# Designing a minibinder for a putative metal-dependent hydrolase

The target is a putative metal-dependent hydrolase from Flavobacteriales.

Target sequence: MMNLEQLKYPVGKFVKPESITKEIIDSAISEIENFPSLVKFEIQNLDEKDLQLKYRPEGWTITQVVHHCADSHINSYMRFKLALTENIPTIKPYEESLWAELPDNNLSPLVSLKLLEALHERWVYILKFSGKSCIG

Starting binder sequence: MGIKVSIKLYSLQMRALRAFYLLFEEFAKDKDELANRIMNIFEKEFENMQKEYEEEIKEIRRRER

Modelled complex:
Amino acid sequence: MMNLEQLKYPVGKFVKPESITKEIIDSAISEIENFPSLVKFEIQNLDEKDLQLKYRPEGWTITQVVHHCADSHINSYMRFKLALTENIPTIKPYEESLWAELPDNNLSPLVSLKLLEALHERWVYILKFSGKSCIG
Amino acid sequence: MGIKVSIKLYSLQMRALRAFYLLFEEFAKDKDELANRIMNIFEKEFENMQKEYEEEIKEIRRRER
């Protein structure tokens, strides 16, 4: 079991490194590549009762968390492609909590898992291609 | 098993947001104003998820007392 500090800061502080090395980039691409499988692993043995549980009154259900991941990654993927293709793209944040209340959040989390798998496959393809040809 | 899945999902999402940040910084490096706006968005999204993670930890501790 993780100690209290690890539970409080599961990935360390959100701090930009002084330099972004190839190892850091490769690790980041691996995080994107593995994300859908890691989510699947965490939810695969949960039944409908577990998927709809709230662990606190104002929190999200596990189903909402998975759908949120899909919404978040769709927005981030769009921002990524806009940044690659436009000089001054319009970048808009979205209302995360309001999106989590929309009716599509009643769908099985497996629907969003499928979306994440496809989205991340396309994303990883761009990242590995760009690393080879565009950066040289 | 299932009681701590949300914690693991929050952690995975924070790892993903950090990865997005790093990849944006690397691939969009000629657009300083754009990079700042996108970085601010990722930082806010990360902070929101960290807040949810911390609240969930508090609830787990409350239930274990």

All structures and outcomes here come from computation, not from experiment.

## Design 1

How should a binder with glutamate 26 to arginine, glutamate 45 to alanine and glutamate 59 to alanine rank against the starting design in predicted binding?

Result: About level, so the starting design stays the best so far. In the first helix, Arg26 rests on target Ile25 as the glutamate did. In the second, Ala59 keeps its contacts with target Tyr55 and Arg56. Ala45 gives up a salt bridge to target Arg79 but also removes a negative charge near target Glu96, and these effects may cancel.

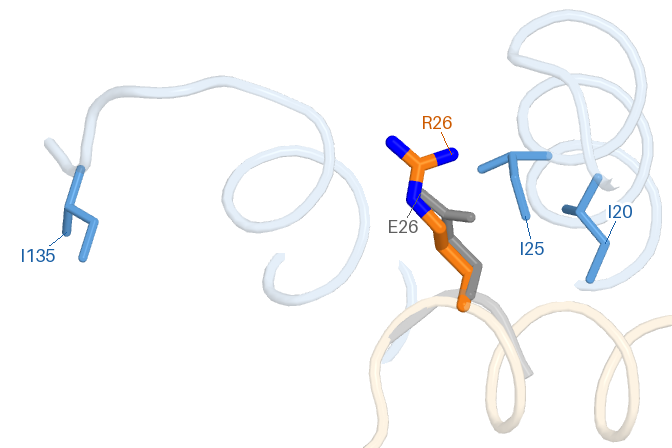
Glutamate 26 to arginine near target Ile20, Ile25 and Ile135, with the old side chain gray, the new one orange and target residues blue. In every panel, a dashed line is a polar contact in that particular model; the text counts only contacts that most of the models share.

## Design 2

After serine 6 to aspartate, isoleucine 41 to threonine and glutamate 56 to alanine, is the binder predicted to bind more or less avidly?

Result: Apparently neither, and the mutations are dropped. Asp6 leans on target Tyr55, which the serine only grazed. Thr41 loses the isoleucine's contact with target Pro93, and Ala56 cannot keep the salt bridge to target Arg56. Those contacts are either minor or compensated here.

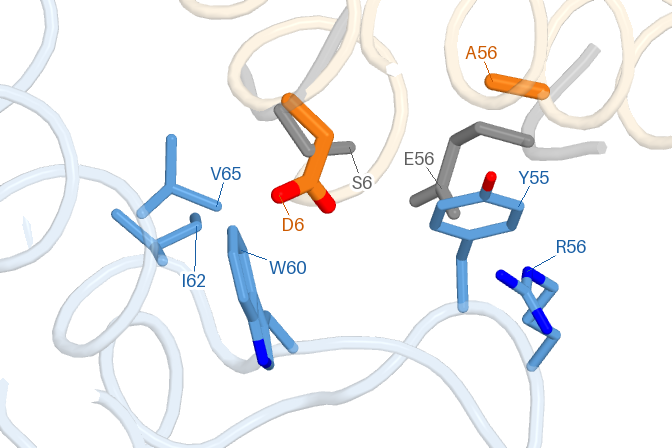
Serine 6 to aspartate and glutamate 56 to alanine, with target Tyr55 and Arg56.

## Design 3

Does predicted binding rise after serine 6 to leucine and leucine 23 to isoleucine?

Result: No, it stays flat, and neither is kept. Leu6 reaches target Tyr55, Ile62 and Val65, while Ile23 exchanges target Ile32 for Phe80 within the same hydrophobic patch. The contacts do not explain why the extra packing brings no gain.

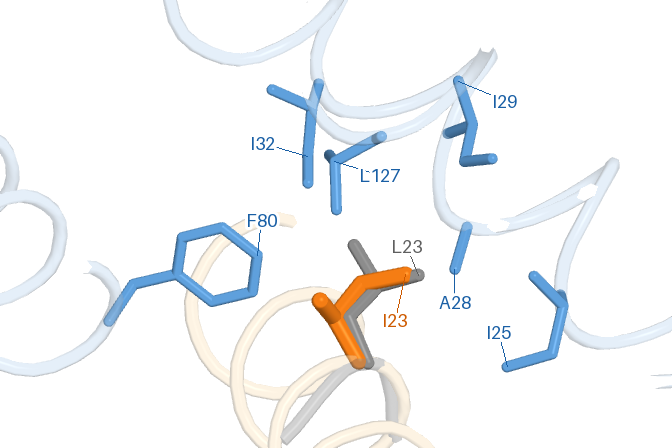
Leucine 23 to isoleucine among target Ile25, Ala28, Ile32, Phe80 and Leu127.

## Design 4

What is the expected affinity change for tyrosine 10 to valine with glutamate 45 to tryptophan?

Result: A decrease, so the starting design stands. Binder Tyr10 lies against target Val65, whereas the shorter valine makes no lasting contact. Trp45 lies against target Arg79, Tyr94 and Glu96 and hydrogen-bonds to Glu96, but forfeits the Arg79 salt bridge. Either mutation could be responsible.

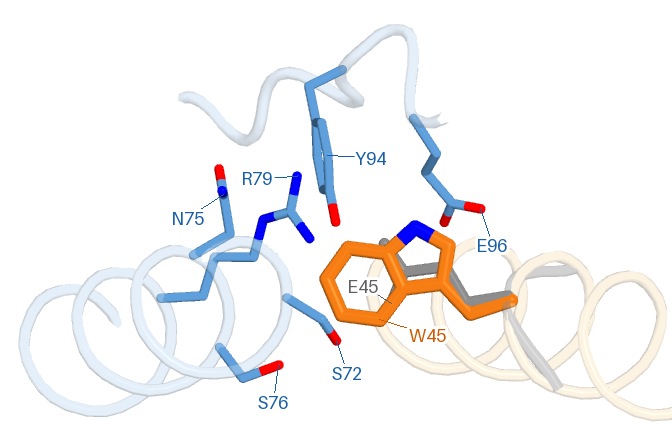
Glutamate 45 to tryptophan beside target Arg79, Tyr94 and Glu96.

## Design 5

Would leucine 9 to glutamate, glutamate 26 to tyrosine and glutamate 56 to aspartate hurt the binder's modelled grip?

Result: Yes, they would weaken it, and they are discarded. Binder Leu9 nestles among target Val39, Ile43 and Val65. Glutamate loses Val39 and puts a charge among oily side chains, making it the likeliest cause, though it is not tested alone here. Tyr26 adds contact with target Ile20, and Asp56 preserves the salt bridge to target Arg56.

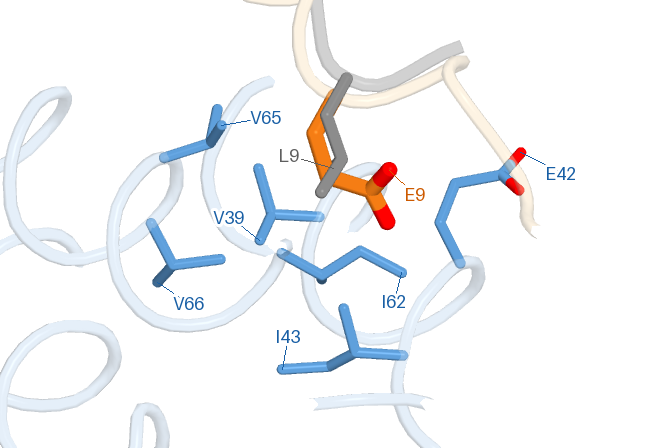
Leucine 9 to glutamate among target Val39, Ile43, Ile62 and Val65.

## Design 6

How should the glycine 2 to proline variant rank against the best design so far in predicted binding?

Result: Above it, and Pro2 is carried forward. At the start of the first helix, the glycine's backbone hydrogen-bonds to target Tyr55. Proline replaces that bond with packing against target Tyr55 and Asp50. Its ring probably helps by offering more contact surface, and its rigidity is well tolerated at the beginning of a helix.

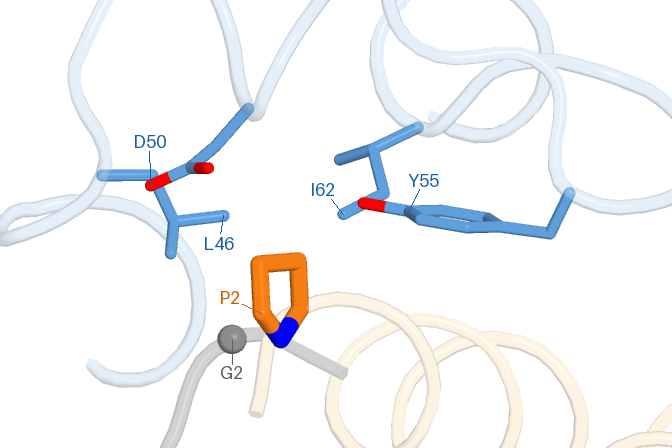
Glycine 2 to proline beside target Asp50 and Tyr55.

## Design 7

After phenylalanine 20 to glutamine and glutamate 26 to tyrosine, is the binder predicted to bind more or less avidly?

Result: Binding looks unchanged, so the Pro2 design remains the best so far. Binder Phe20 fills a partly polar site formed by target Ile32, His73, Ser76 and Trp123. Glutamine loses Ile32 but hydrogen-bonds to His73 and Ser76, plausibly an even trade. Tyr26 again touches target Ile20 and Ile25.

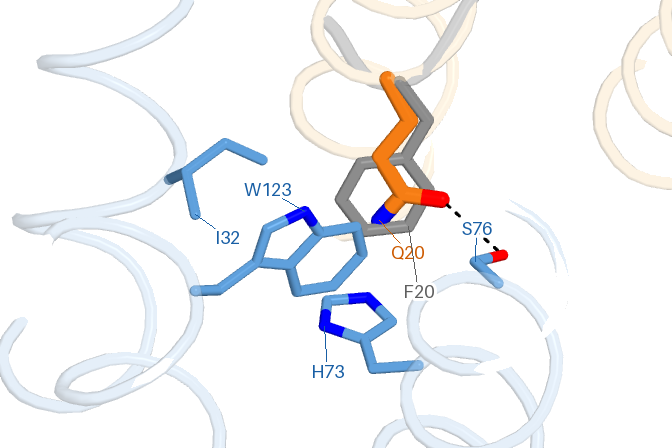
Phenylalanine 20 to glutamine among target Ile32, His73, Ser76 and Trp123.

## Design 8

Does predicted binding rise after tyrosine 21 to lysine and glutamate 26 to tyrosine?

Result: No, it falls, and both are dropped. Binder Tyr21 lies against Phe14 and Lys16 in a target loop. Lysine keeps only Phe14 and brings a positive charge to a site that already has one. Tyr26 makes the same contacts as in design 7, where it was tolerated, so suspicion falls on Lys21.

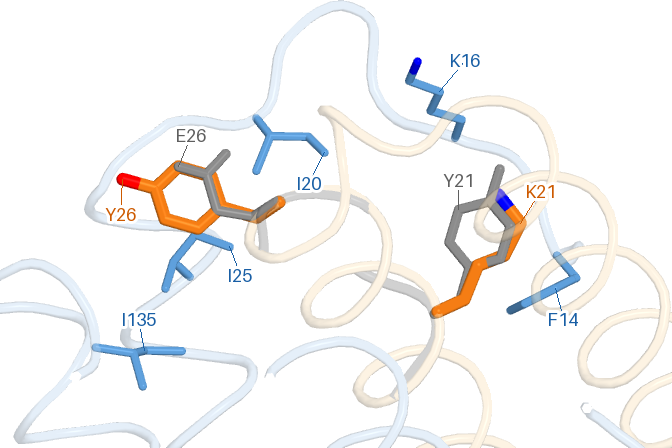
Tyrosine 21 to lysine and glutamate 26 to tyrosine, with target Phe14, Lys16, Ile20 and Ile25.

## Design 9

What is the expected affinity change for leucine 23 to isoleucine with phenylalanine 46 to tyrosine?

Result: None to speak of, and neither is kept. Ile23 leaves target Ile25 and Ala28 and picks up Phe80. In the second helix, Tyr46 retains target Val11 and Phe14, adds Lys13 and hydrogen-bonds to the backbone of Gly12. The new bond may do little more than replace one to water.

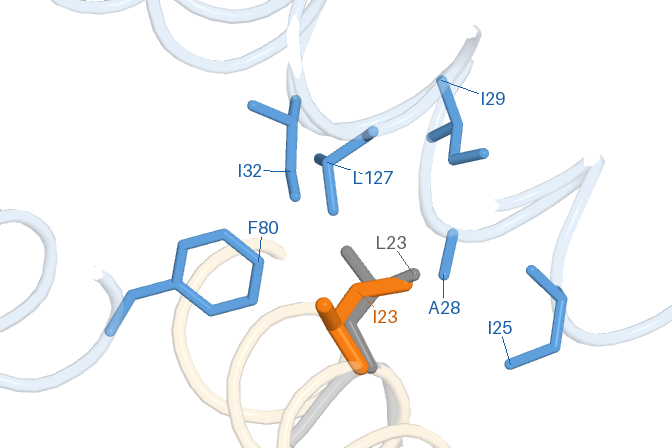
Leucine 23 to isoleucine near target Ile25, Ala28, Ile32, Phe80 and Leu127.

## Design 10

Would valine 5 to alanine, tyrosine 21 to lysine and glutamate 26 to tyrosine hurt the binder's modelled grip?

Result: Yes, they would loosen it, and the set is discarded. Binder Val5 fits against target Glu42, Leu46 and Ile62, which alanine scarcely reaches. Lys21 again loses target Lys16, and Tyr26 gains target Ile20. That pair already lowers predicted binding in design 8, so the alanine's own cost is unknown.

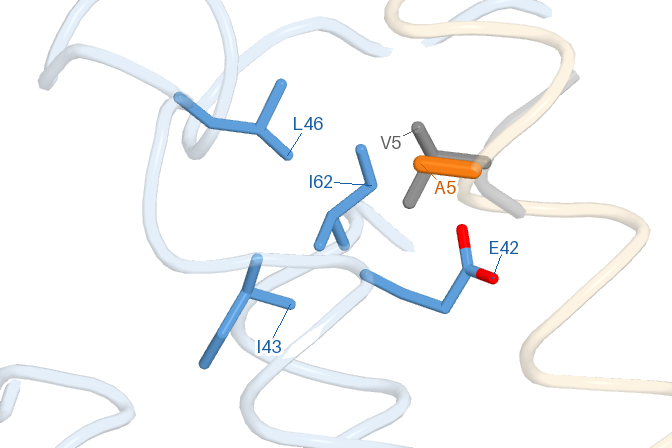
Valine 5 to alanine facing target Glu42, Leu46 and Ile62.

## Design 11

How should the alanine 19 to arginine variant rank against the best design so far in predicted binding?

Result: Level with it, so the alanine stays. Arg19 keeps the contacts with target Ala28 and Glu31 and adds a salt bridge to Glu31. Binder Arg15, one helical turn away, already pairs with that glutamate and now loses its packing there, so the arginines may be competing.

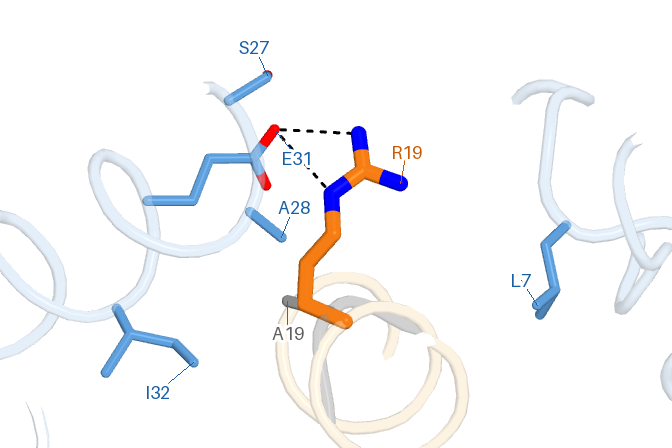
Alanine 19 to arginine beside target Ala28 and Glu31.

## Design 12

After lysine 8 to arginine, glutamate 43 to glutamine and glutamine 50 to tyrosine, is the binder predicted to bind more or less avidly?

Result: Neither, it seems, and none is kept. Arg8 forms a salt bridge with target Glu42, which the lysine merely leaned on. Gln43 slips away from target Phe14, and position 50 stays at the fringe of the interface. The added bridge may be too exposed to matter much.

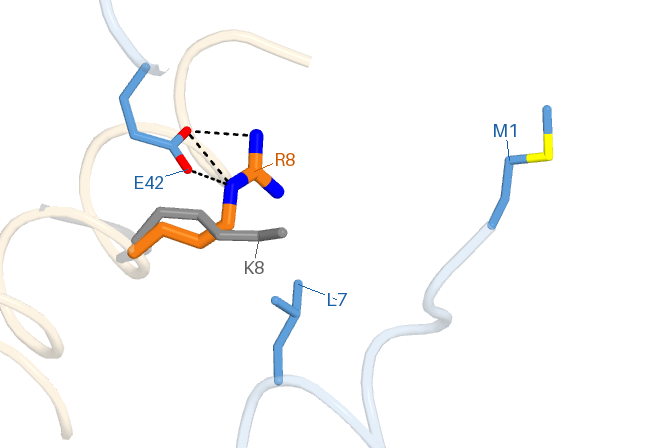
Lysine 8 to arginine beside target Glu42.

## Design 13

Does predicted binding rise after tyrosine 10 to methionine and phenylalanine 24 to valine?

Result: No, it holds steady, and both are dropped. Met10 still reaches target Val65, unlike the valine in design 4, suggesting that length matters more here than an aromatic ring. Val24 keeps target Phe80 but loses Arg79 and Ala83, with no evident net penalty.

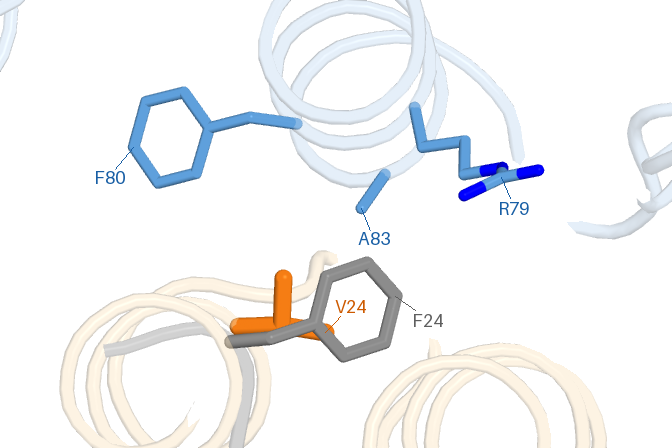
Phenylalanine 24 to valine facing target Arg79, Phe80 and Ala83.

## Design 14

What is the expected affinity change for leucine 9 to glutamate alone?

Result: A decrease, so the leucine stays. Glu9 touches target Ile62 and Val65 but loses Val39, Glu42 and Ile43. This isolates the suspect from design 5. Burying a carboxylate in a hydrophobic pocket, near the target's own acidic Glu42, is probably what costs binding.

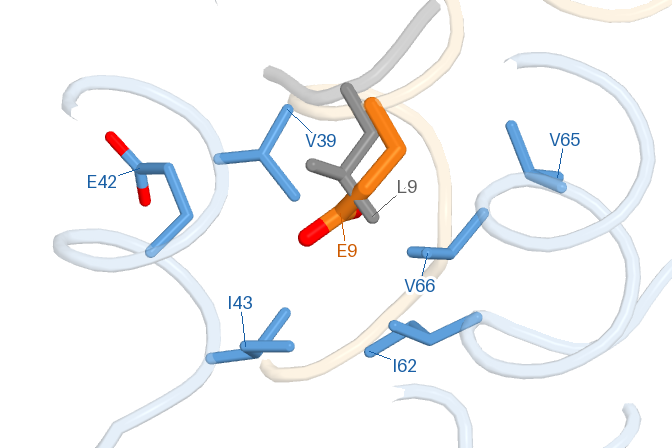
Leucine 9 to glutamate among target Val39, Glu42, Ile43, Ile62 and Val65.

## Design 15

Would methionine 49 to aspartate and glutamate 52 to arginine hurt the binder's modelled grip?

Result: No, they would improve it, and both join Pro2 in the best design so far. In the second helix, Met49 only brushes target Trp60 and His68, whereas Asp49 hydrogen-bonds to His68, albeit close to the like-charged target Glu96. Arg52 exchanges the glutamate's salt bridge to target Arg56 for one to Glu96 and lies against Trp60. Its positive charge may also make Asp49 easier to accommodate, but neither mutation can be credited alone.

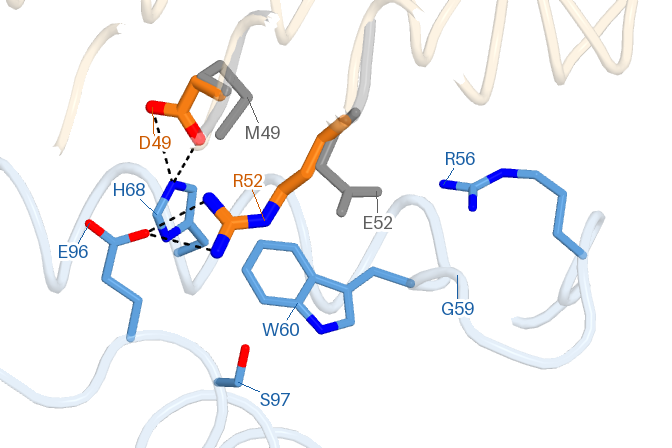
Methionine 49 to aspartate and glutamate 52 to arginine, with target Arg56, Trp60, His68 and Glu96.

## Design 16

How should a variant with phenylalanine 20 to isoleucine, phenylalanine 27 to leucine and glutamate 43 to glutamine rank against the best design so far in predicted binding?

Result: Above it, and all three are carried forward. Ile20 keeps target Ile32, Ser76 and Trp123 but leaves His73. Leu27 keeps target Phe80 and Leu84, trading Leu127 and Ser130 for Ala83 and Ile135. Gln43 stays on target Phe14, and binder Arg37 gains a hydrogen bond to the backbone of target Ile91. The smaller hydrophobic side chains may let the helices settle more snugly, though the individual contributions are unresolved.

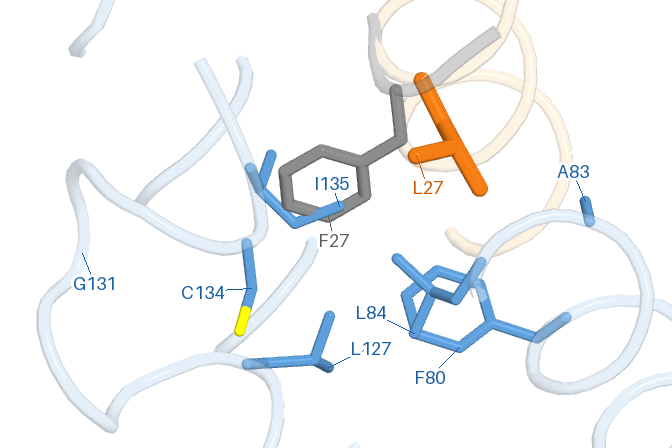
Phenylalanine 27 to leucine among target Phe80, Ala83, Leu84, Leu127 and Ile135.

## Design 17

After glutamate 54 to aspartate and glutamate 56 to aspartate, is the binder predicted to bind more or less avidly?

Result: Apparently neither, so design 16 stands. Late in the second helix, the shorter Asp54 no longer reaches target Met2, while Asp56 still pairs with target Arg56. This edge of the interface seems tolerant of shorter side chains.

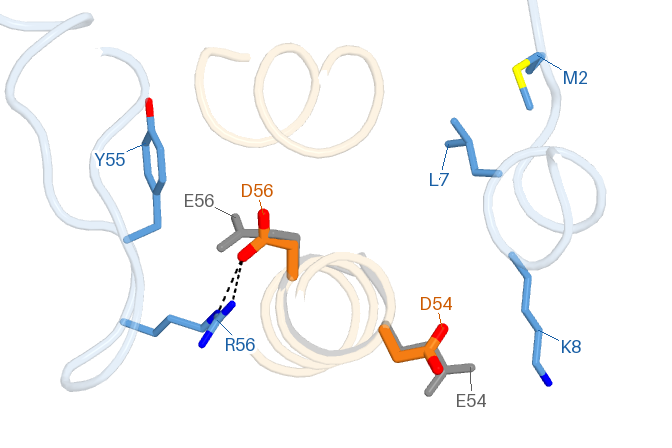
Glutamates 54 and 56 to aspartate, with target Met2 and Arg56.

## Design 18

Does predicted binding rise after leucine 23 to isoleucine alone?

Result: No, it stays flat, and the leucine is retained. Ile23 keeps target Ile25, Ala28 and Leu127 and swaps Ile32 for Phe80. Together with designs 3 and 9, this suggests that the patch accepts either isomer equally well.

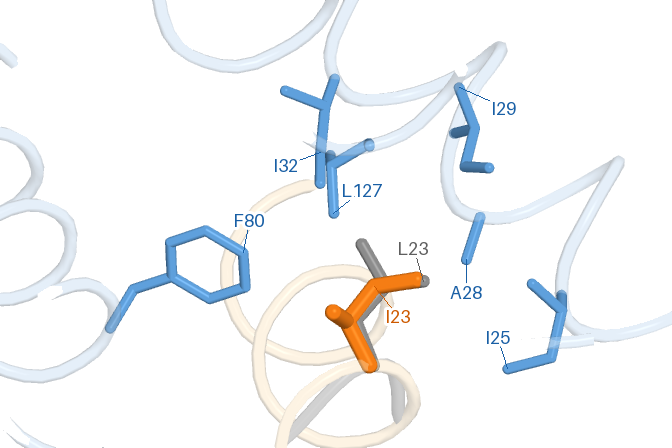
Leucine 23 to isoleucine with target Ile25, Ala28, Ile32, Phe80 and Leu127.

## What does this target want from a binder?

The best design overall is design 16, which has a confidently modelled interface and is predicted to bind far better than the starting design. It carries Pro2, Ile20, Leu27, Gln43, Asp49 and Arg52.

Final binder sequence: MPIKVSIKLYSLQMRALRAIYLLFEELAKDKDELANRIMNIFQKEFENDQKRYEEEIKEIRRRER

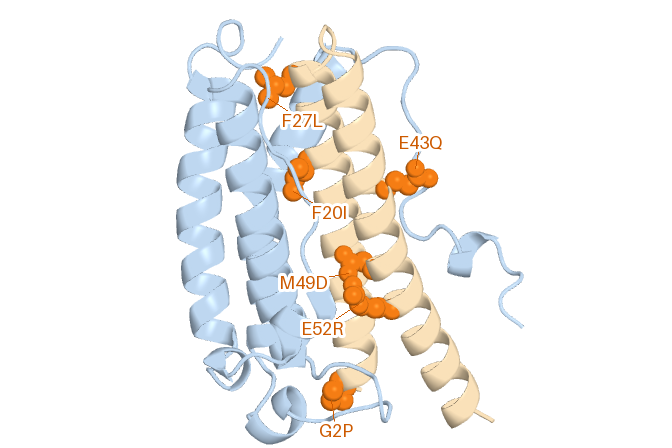
The final complex, with the target pale blue, the binder pale orange and side chains that differ from the start as orange spheres.

The predictions favor a first helix with a hydrophobic face, beginning with proline at position 2 against target Asp50 and Tyr55. Binder Val5 and Leu9 fill the patch around target Val39, Ile43 and Ile62. Further along, they favor medium-sized aliphatic side chains: Ile20 and Leu27, which arrive together with Gln43, and either leucine or isoleucine at 23. Binder Gln13, never varied, supplies hydrogen bonds to target Ser72 and His73. On the second helix, the favored pairing is Asp49 with Arg52, facing target His68, Trp60 and Glu96.

The clearest thing to avoid, by these predictions, is a negative charge at binder position 9. With less certainty, they favor keeping tyrosine over lysine at 21 and a side chain at 10 long enough to reach target Val65. Extra salt bridges from binder positions 8 and 19 bring no predicted gain.